# Side-chain edits in an antibody Fv modelled against 7-cyano-7-deazaguanine reductase

The target was a bacterial NADPH-dependent 7-cyano-7-deazaguanine reductase, an enzyme of queuosine biosynthesis.

Target sequence: MIETFLNPNPERDYVIHCECAEFTCLCPKTGQPDFATIHTSYIPDKKCFELKSYKIYLWSYRNEGAFHEKVTNQILNDLVSAVEPRWMEVRAVFNIRGGITTTITATHGNKPI

Starting Fv: VH: EVQLVESGGGLIQPGGSLRLSCVVSGFTVSKYNMSWIRQAPGKGLEWVSVIFLSGGTLYADSVKGRFTISRDSSQNTLYLQMNSLRAEDTAVYYCARLSGTKMAWGQGTLVTVSS VL: DIQMTQSPSPLSASVGDRVTITCQASQDIDDFLNWYQQKPGKAPKLLIHDADTLQAGVPSRFSGSGSGTDFTFTISSLQPEDIATYYCQQLFDFPFTFGGGTKVEIK

Folding the sequences together gives this model.
């Protein structure tokens, strides 16, 4: 389970942004490493995720063969399940492959105005 | 209360196979990163394998290709299938739960590989 | 793999002494380091997590410090029940490797 702690400022909406620049998973067709930067932005409700647990969770994908679109949505779903945020976005920026850079954005909830 | 109880250890000849079990209570086995760690008699601690929350696995080089970690959520149990056992696999095997950076340990089960 | 070098090993001290054990990582591990106590025939017991955070129920004579590559574990006043082997473990990168251990004895 991704560890959480109580939101110290439940009375206001604020955005937490975490960046993991060293994310790695495997190409499901070739088995070769895919590298990405994972941007997680969320507005906490009752809980915030603990950063060491977040790092270990993302690191767990190193030996997973998965499509970029599946991995990005799986990360969103797992983090949402753990934190139960008011809003969350996971944006995965995959390194160039075949001359193409792929950015996948998955979103949960409506960002408060 | 978090509890981890290992079983399945024993005496086996080189080349043999054993399956270790770790029955957990106080948490769901599939909701945490779960590890096996071993300690040869009179020696230090050695990480053996992990099964991640995502279902991915990783093995120490010394056991890769011979050992398989798995879990069964319906029985709330972690397993270590050990094949092609060698004398150097003789150790107490511990089941462990990783929660953030905190590790909770079982009592261990002894595996002895000897002619 | 990240190598963890632990010293001294072994260590002899008198009751009431300040005991210091060091652990050095082969690369920067931030503060992703745990300290364990293991008594003969028993599983390791977590004492310190995240380099300096005392686990609940652990006596205050135990402490940890450090970050990066150099870490220190201290028993401020050694007690007879502290006879054990102490291990550090890094949790920065898989595999989560351990130090070689420090056996603490009363002389």
């Amino acid at each position: 389970m991704i560890e959480t702690f109580l939101n110290p400022n439940p009375e206001r909406d604020y955005v937490i942004h975490c960046e993991c620049a060293e994310f790695t998973c495997l190409c499901p067709k070739t088995g070769q490493p895919d590298f990405a930067t994972i941007h997680t932005s969320y507005i906490p409700d009752k809980k915030c995720f603990e950063l060491k647990s977040y790092k270990i969770y993302l690191w767990s994908y190193r030996n997973e063969g998965a499509f970029h679109e599946k991995v990005t949505n799986q990360i969103l779903n797992d983090l949402v399940s753990a934190v139960e945020p008011r809003w969350m976005e996971v944006r995965a920026v995959f390194n160039i492959r075949g001359g193409i850079t792929t950015t996948i954005t998955a979103t949960h909830g409506n960002k408060p105005i | 209360e978090v509890q981890l109880v290992e079983s399945g250890g024993g005496l086996i000849q080189p080349g043999g196979s054993l399956r270790l079990s770790c029955v957990v209570s106080g948490f769901t086995v599939s909701k945490y990163n779960m590890s096996w760690i071993r300690q040869a008699p009179g020696k230090g601690l050695e990480w053996v394998s992990v099964i991640f929350l995502s279902g991915g696995t990783l093995y120490a080089d010394s056991v890769k290709g011979r050992f398989t970690i798995s879990r069964d959520s319906s029985q709330n149990t972690l397993y270590l299938q050990m094949n092609s056992l060698r004398a150097e696999d003789t150790a107490v095997y511990y089941c462990a739960r990783l929660s953030g950076t905190k590790m909770a340990w079982g009592q261990g089960t002894l595996v002895t590989v000897s002619s | 793999d990240i190598q963890m070098t632990q010293s001294p090993s072994p260590l002899s001290a008198s009751v009431g002494d300040r005991v210091t054990i060091t652990c050095q990582a082969s690369q920067d591990i931030d503060d992703f380091l745990n300290w364990y106590q293991q008594k003969p025939g028993k599983a390791p017991k977590l004492l310190i997590h995240d380099a300096d955070t005392l686990q609940a129920g652990v006596p205050s004579r135990f402490s940890g410090s450090g970050s990066g590559t150099d870490f220190t574990f201290t028993i401020s006043s050694l007690q007879p029940e502290d006879i054990a082997t102490y291990y550090c473990q890094q949790l920065f990168d898989f595999p989560f490797t351990f130090g070689g251990g420090t056996k603490v004895e009363i002389k």

The site combined a helical stretch from Lys52 to Asn63, the adjoining Glu64, and the N-terminal Met1 and Glu3. Binder residues are marked VH or VL, unmarked residues are the target's, and numbering is sequential along each chain. All structures and outcomes came from computation, and none was measured in an assay.

Step 1. Editing VH Ser54 to Tyr, VH Thr57 to Val, VH Ser99 to Phe and VL Phe32 to Tyr gave a predicted gain over the start. VH Tyr54 traded serine's hydrogen bond to Glu64 for one to the Ser60 backbone, and lay against Ser60, Tyr61 and Glu64. VH Phe99 replaced a hydrogen bond to Glu3 with packing against Met1 and Glu3. VL Tyr32 added Ile56 to its contacts with Lys52 and Lys55, while VH position 57 still only grazed Asn63. Broader aromatic contact may have helped, though no edit could be credited alone. All four were kept.

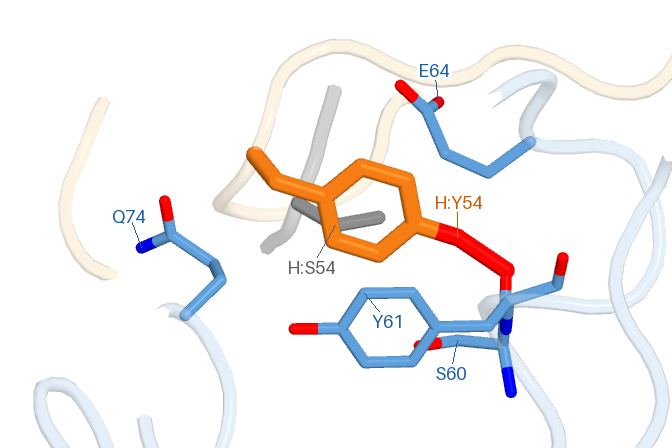
VH Ser54 to Tyr near Ser60, Tyr61, Glu64 and Gln74, with the old side chain gray, the new one orange and target residues blue. These views use one predicted model apiece and draw its polar contacts as dashes; a bond that most other predictions lack is treated as absent in the text.

Step 2. With VH Tyr32 to Phe, VH Leu53 to Ile, VL Tyr32 to Leu and VL Asp93 to Thr, the Fv was predicted to bind far worse than the best design so far. The model could not place it reliably. Previously, VH Tyr32 had touched Met1, VH Leu53 had brushed Met1 and Asp78, and VL Asp93 had formed a salt bridge with Arg62. Losing that charge, or the VL ring against Lys52, Lys55 and Ile56, may have contributed.

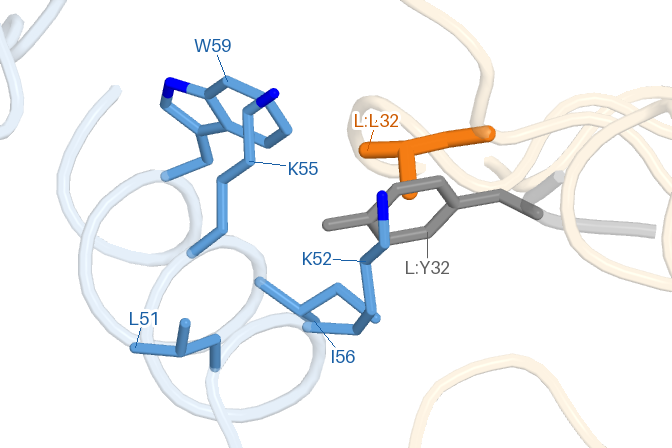
VL Tyr32 to Leu, with Leu51, Lys52, Lys55, Ile56 and Trp59.

Step 3. VH Tyr54 to Asp and VH Gly100 to Tyr sent computed binding sharply down, leaving no trustworthy pose. The first edit swapped a well-packed ring for a negative charge near the acidic Glu64. The second put a bulky ring where glycine had lightly touched Glu3, Ser53 and Ile56. Repulsion and crowding were both plausible.

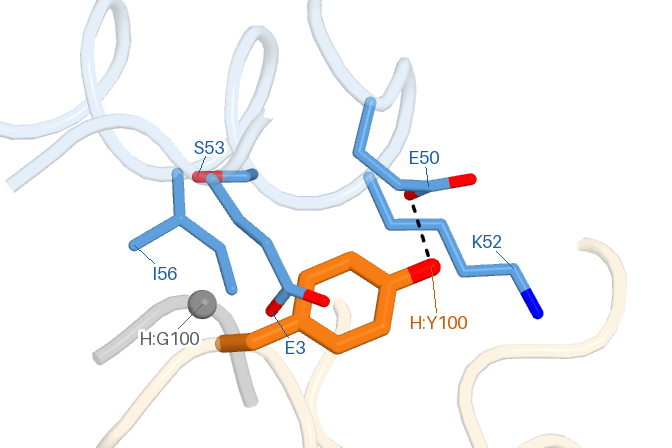
VH Gly100 to Tyr, with Glu3, Glu50, Lys52, Ser53 and Ile56.

Step 4. VH Gly100 to Ala, alone, was predicted to diminish binding, and the pose was again uncertain. Since even a methyl group was unwelcome, this CDR-H3 position probably needed glycine's small size or backbone freedom, which would also fit the tyrosine result.

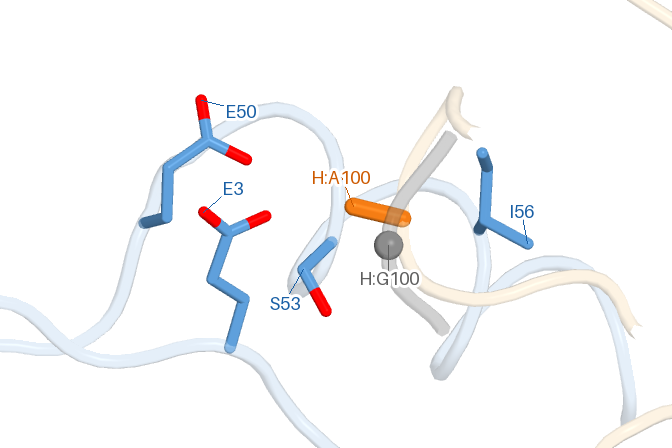
VH Gly100 to Ala, with Glu3, Glu50, Ser53 and Ile56.

Step 5. After VH Phe52 to Asn and VL Asp31 to Tyr, the Fv was much less likely to bind, by the model. No dependable complex emerged. The edits removed a ring resting against Ser60 and a carboxylate paired with Lys52, and either loss could have mattered.

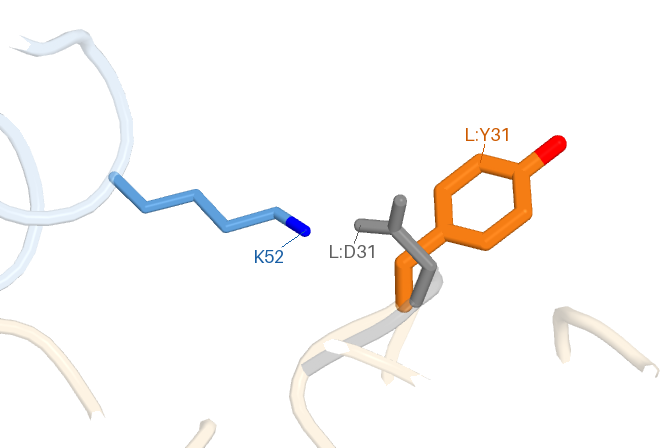
VL Asp31 to Tyr beside Lys52, with the variant overlaid on the earlier design's pose.

Step 6. VL Asp31 to Val with VL Asp93 to Glu brought a large predicted loss. The aspartates had paired with Lys52 and Arg62 respectively, and the variant's placement was unresolved. Glutamate kept its charge on a longer arm whereas valine had none, making the Lys52 salt bridge the likelier, though unproven, cause.

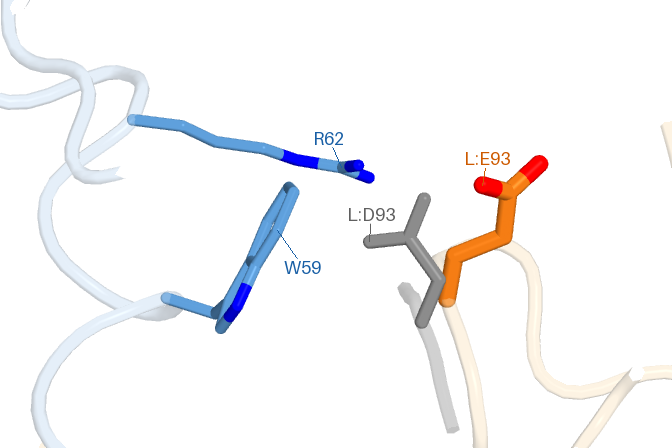
VL Asp93 to Glu near Trp59 and Arg62, with the variant overlaid on the earlier design's pose.

Step 7. Computed binding went down with VH Phe99 to Asn and VL Tyr32 back to Phe. VH Asn99 scarcely reached Met1 and Glu3, and VL Phe32 lost Ile56. The backbone hydrogen bond from VH Lys31 to Met1 also disappeared, as did contacts of VH Leu58 with Asn63 and VL Phe94 with Ile56. New interactions with Trp59, Ser60 and Asp78 apparently did not compensate.

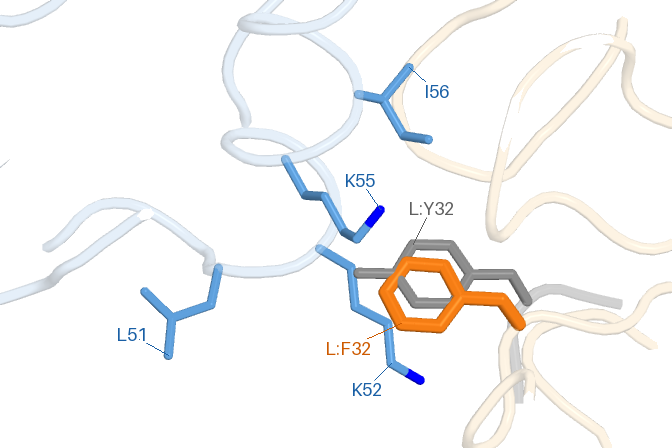
VL Tyr32 to Phe, with Leu51, Lys52, Lys55 and Ile56.

Step 8. VH Asn33 to Phe was predicted to boost binding. Asparagine had only skimmed Ile56, whereas the ring met Met1, Ile56, Tyr57, Trp59 and Ser60, probably filling a largely hydrophobic gap between the helix and the N-terminus. VH Tyr54 also gained a hydrogen bond to Asp78, while VL Phe94 lost Ile56. This became the best design so far.

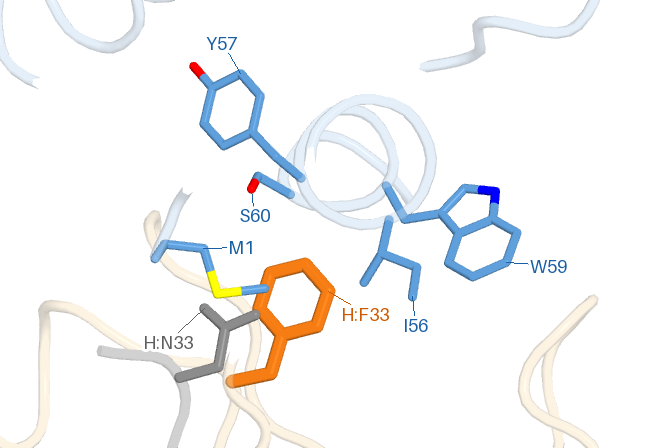
VH Asn33 to Phe, with Met1, Ile56, Tyr57, Trp59 and Ser60.

Step 9. VH Lys102 to Arg left computed binding about the same. Both residues formed a salt bridge with Glu3, suggesting that either positive side chain sufficed. Lysine was retained.

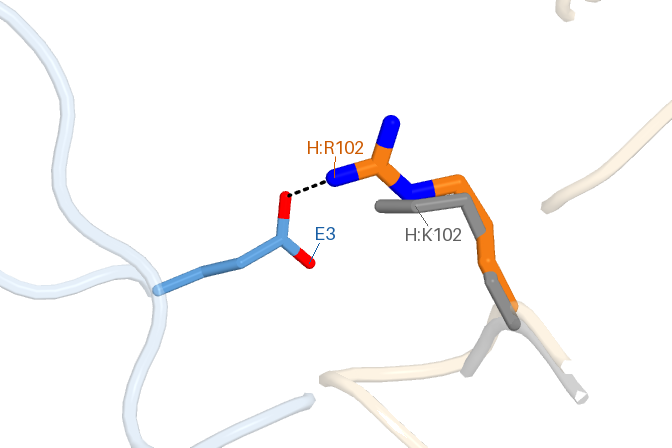
VH Lys102 to Arg beside Glu3.

Step 10. With VH Phe99 back to Ser and VL Phe96 to Tyr, the Fv was predicted to bind better. VH Ser99 replaced ring packing with hydrogen bonds to Glu3 and the Met1 backbone. VL Tyr96 gave up Trp59 and only grazed Ile56. In CDR-H2, VH Phe52 gained Asn63 and Glu64, and the VH Leu53 backbone bonded to Glu64; meanwhile VH Phe33 lost Tyr57 and Trp59, and VH Tyr54 its packing against Ser60. The interface seemed to have resettled, with neither edit's share isolated. Both were carried forward.

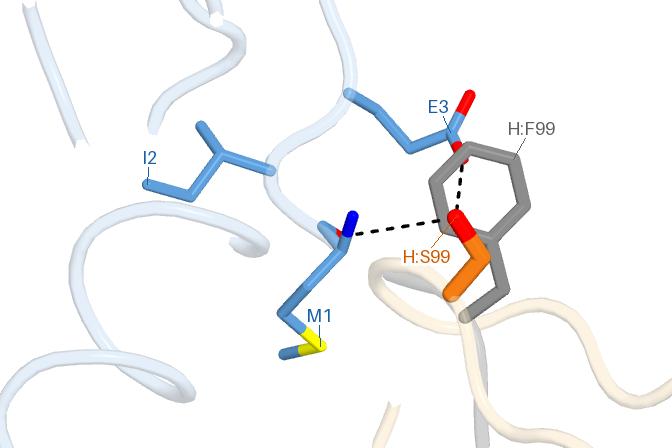
VH Phe99 to Ser, with Met1, Ile2 and Glu3.

Step 11. Combining VH Tyr32 to Asp, VL Tyr32 to Lys, VL Asp50 to Glu and VL Phe92 to Ile made the Fv far less likely to bind, by the model. Its position on the target was uncertain. The edits stripped rings from Met1, from Lys52, Lys55 and Ile56, and from Trp59, and lengthened an acid paired with Lys52. VL Lys32 may also have been repelled by the target's lysines.

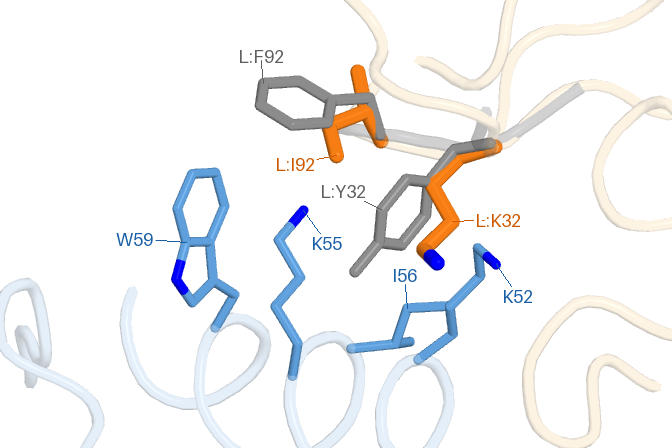
VL Tyr32 to Lys and VL Phe92 to Ile near Lys52, Lys55, Ile56 and Trp59, with the variant overlaid on the earlier design's pose.

Step 12. VL Pro95 to Leu produced a predicted gain and was kept. Neither residue made steady contact with the target, so the effect was presumably indirect, perhaps through reshaping CDR-L3. VL Phe94 gained Trp59 and the VL Asp31 backbone bonded to Lys52, but VL Tyr32 and VL Phe92 lost interactions with Lys55, and VH Thr101 with Lys52. This mixed exchange did not clearly explain the result.

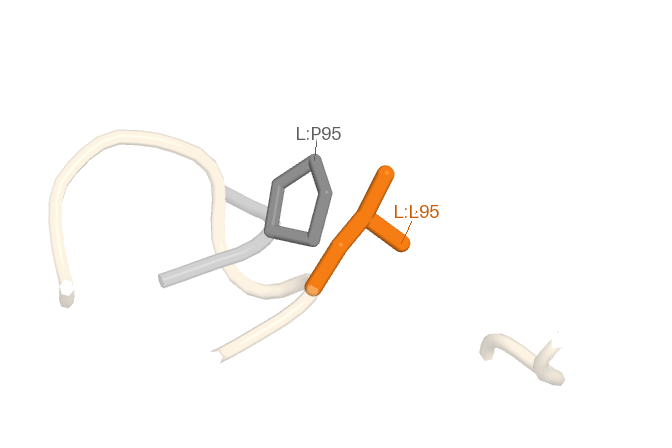
VL Pro95 to Leu, with no target residue near enough to be drawn.

Step 13. VH Leu98 to Ile made no appreciable difference to predicted binding. Both isomers were only marginally in contact with Met1, and the VL Asp31 backbone bond to Lys52 vanished without evident cost. Leucine stayed.

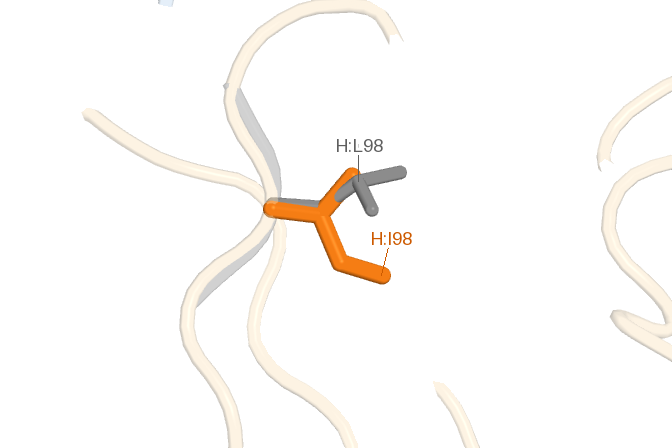
VH Leu98 to Ile, with no target residue within drawing range.

Step 14. With VL Phe94 to Tyr, computed binding was essentially unchanged. Tyrosine kept the packing against Ile56, Trp59 and Ser60 and added hydrogen bonds to the Ile56 and Ser60 backbones. These may only have repaid the cost of taking its hydroxyl out of water. The edit was not adopted.

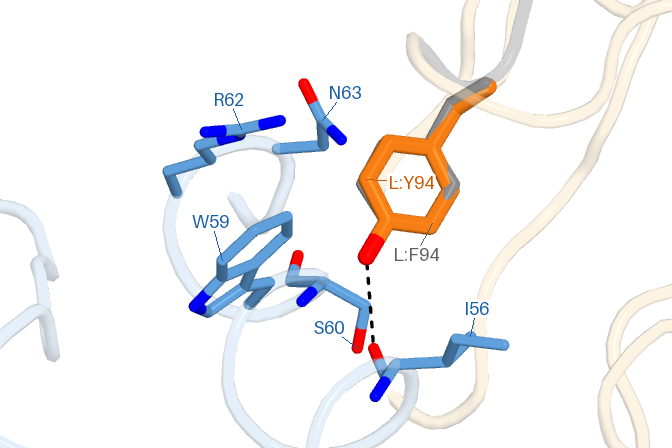
VL Phe94 to Tyr, with Ile56, Trp59, Ser60, Arg62 and Asn63.

Step 15. VH Phe33 to Met was predicted to diminish binding. Methionine kept Met1 but lost Ile56 and Ser60, although VH Thr101 regained Lys52. Together with the earlier asparagine, this suggested that the gap needed the breadth of a ring as well as hydrophobicity.

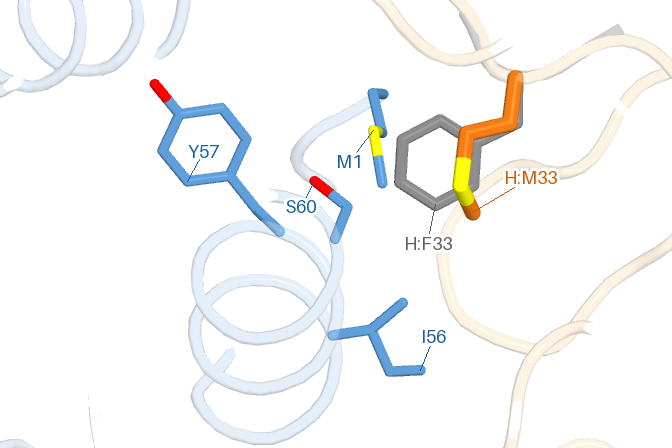
VH Phe33 to Met, with Met1, Ile56, Tyr57 and Ser60.

Step 16. VH Tyr32 to Ser led to a predicted loss. Serine hardly reached Met1, and neighbouring VH Phe33 lost it too. VH Thr101 gained contact with Lys52, while the VL Asp31 backbone bond to it disappeared. The tyrosine probably helped hold Met1 against CDR-H1.

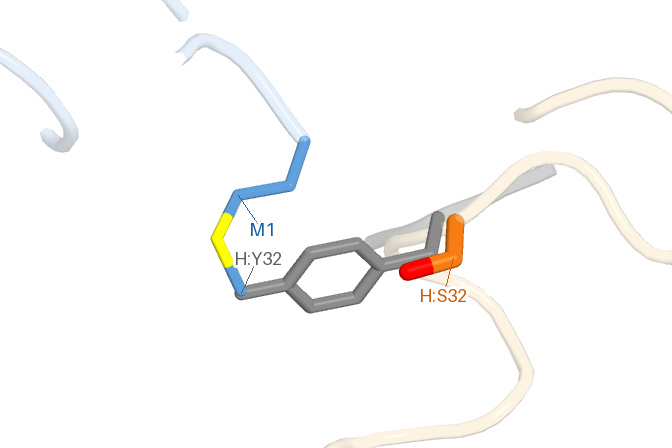
VH Tyr32 to Ser beside Met1.

Step 17. With VH Phe33 to Leu, VH Phe52 to Tyr, VL Asp31 to Gln and VL Phe92 to Leu, the Fv was predicted to bind much worse. VH Leu33 kept only Ser60. VL Gln31 offered Lys52 a hydrogen bond in place of a salt bridge, and the VL Asp50 bridge broke too. VH Tyr52 kept its packing and added a hydrogen bond to Asn63, VL Leu92 still met Trp59, and VH Thr101 gained Ile56. Thinner packing at VH position 33 and lost charge pairing at Lys52 were the likeliest causes.

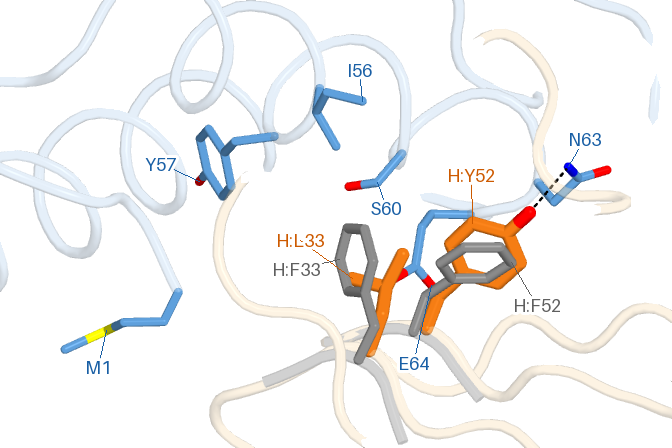
VH Phe52 to Tyr and VH Phe33 to Leu, with Met1, Ile56, Tyr57, Ser60, Asn63 and Glu64.

The best design overall came from step 12. It carried VH Phe33, Tyr54 and Val57 and VL Tyr32, Leu95 and Tyr96 as its changes from the start. Its interface was modelled with confidence, and it was predicted to bind far better than the starting Fv.

Final Fv: VH: EVQLVESGGGLIQPGGSLRLSCVVSGFTVSKYFMSWIRQAPGKGLEWVSVIFLYGGVLYADSVKGRFTISRDSSQNTLYLQMNSLRAEDTAVYYCARLSGTKMAWGQGTLVTVSS VL: DIQMTQSPSPLSASVGDRVTITCQASQDIDDYLNWYQQKPGKAPKLLIHDADTLQAGVPSRFSGSGSGTDFTFTISSLQPEDIATYYCQQLFDFLYTFGGGTKVEIK

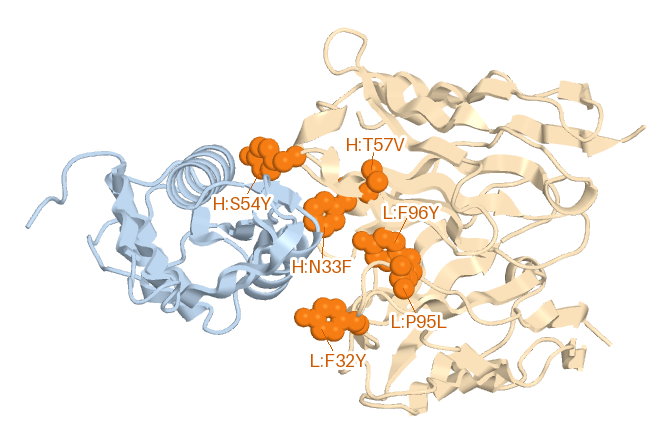
The final complex, with the target pale blue, the binder pale orange and side chains differing from the start as orange spheres.

The predictions favored aromatic cover for Met1 and the helix face, most clearly from VH Phe33 and VH Tyr32. VL Tyr32 against Lys52 and Ile56, VL Phe92 against Trp59, and Phe or Tyr at VL position 94 extended that cover. At the Glu64 end, the favored arrangement combined the rings of VH Phe52 and Tyr54 with backbone hydrogen bonds from VH positions 53 to 56. Around these lay complementary polar groups: VL Asp31 and Asp50 for Lys52, and VH Ser99 with Lys or Arg at VH position 102 for Glu3. Away from the contact surface, leucine was preferred to proline at VL position 95.

The predictions argued against adding a side chain at VH Gly100 or replacing the CDR-H1 rings with smaller or flexible residues. On the weaker evidence of combined edits, they also disfavored neutralizing VL Asp31, or placing an acid near Glu64 or a lysine near Lys52.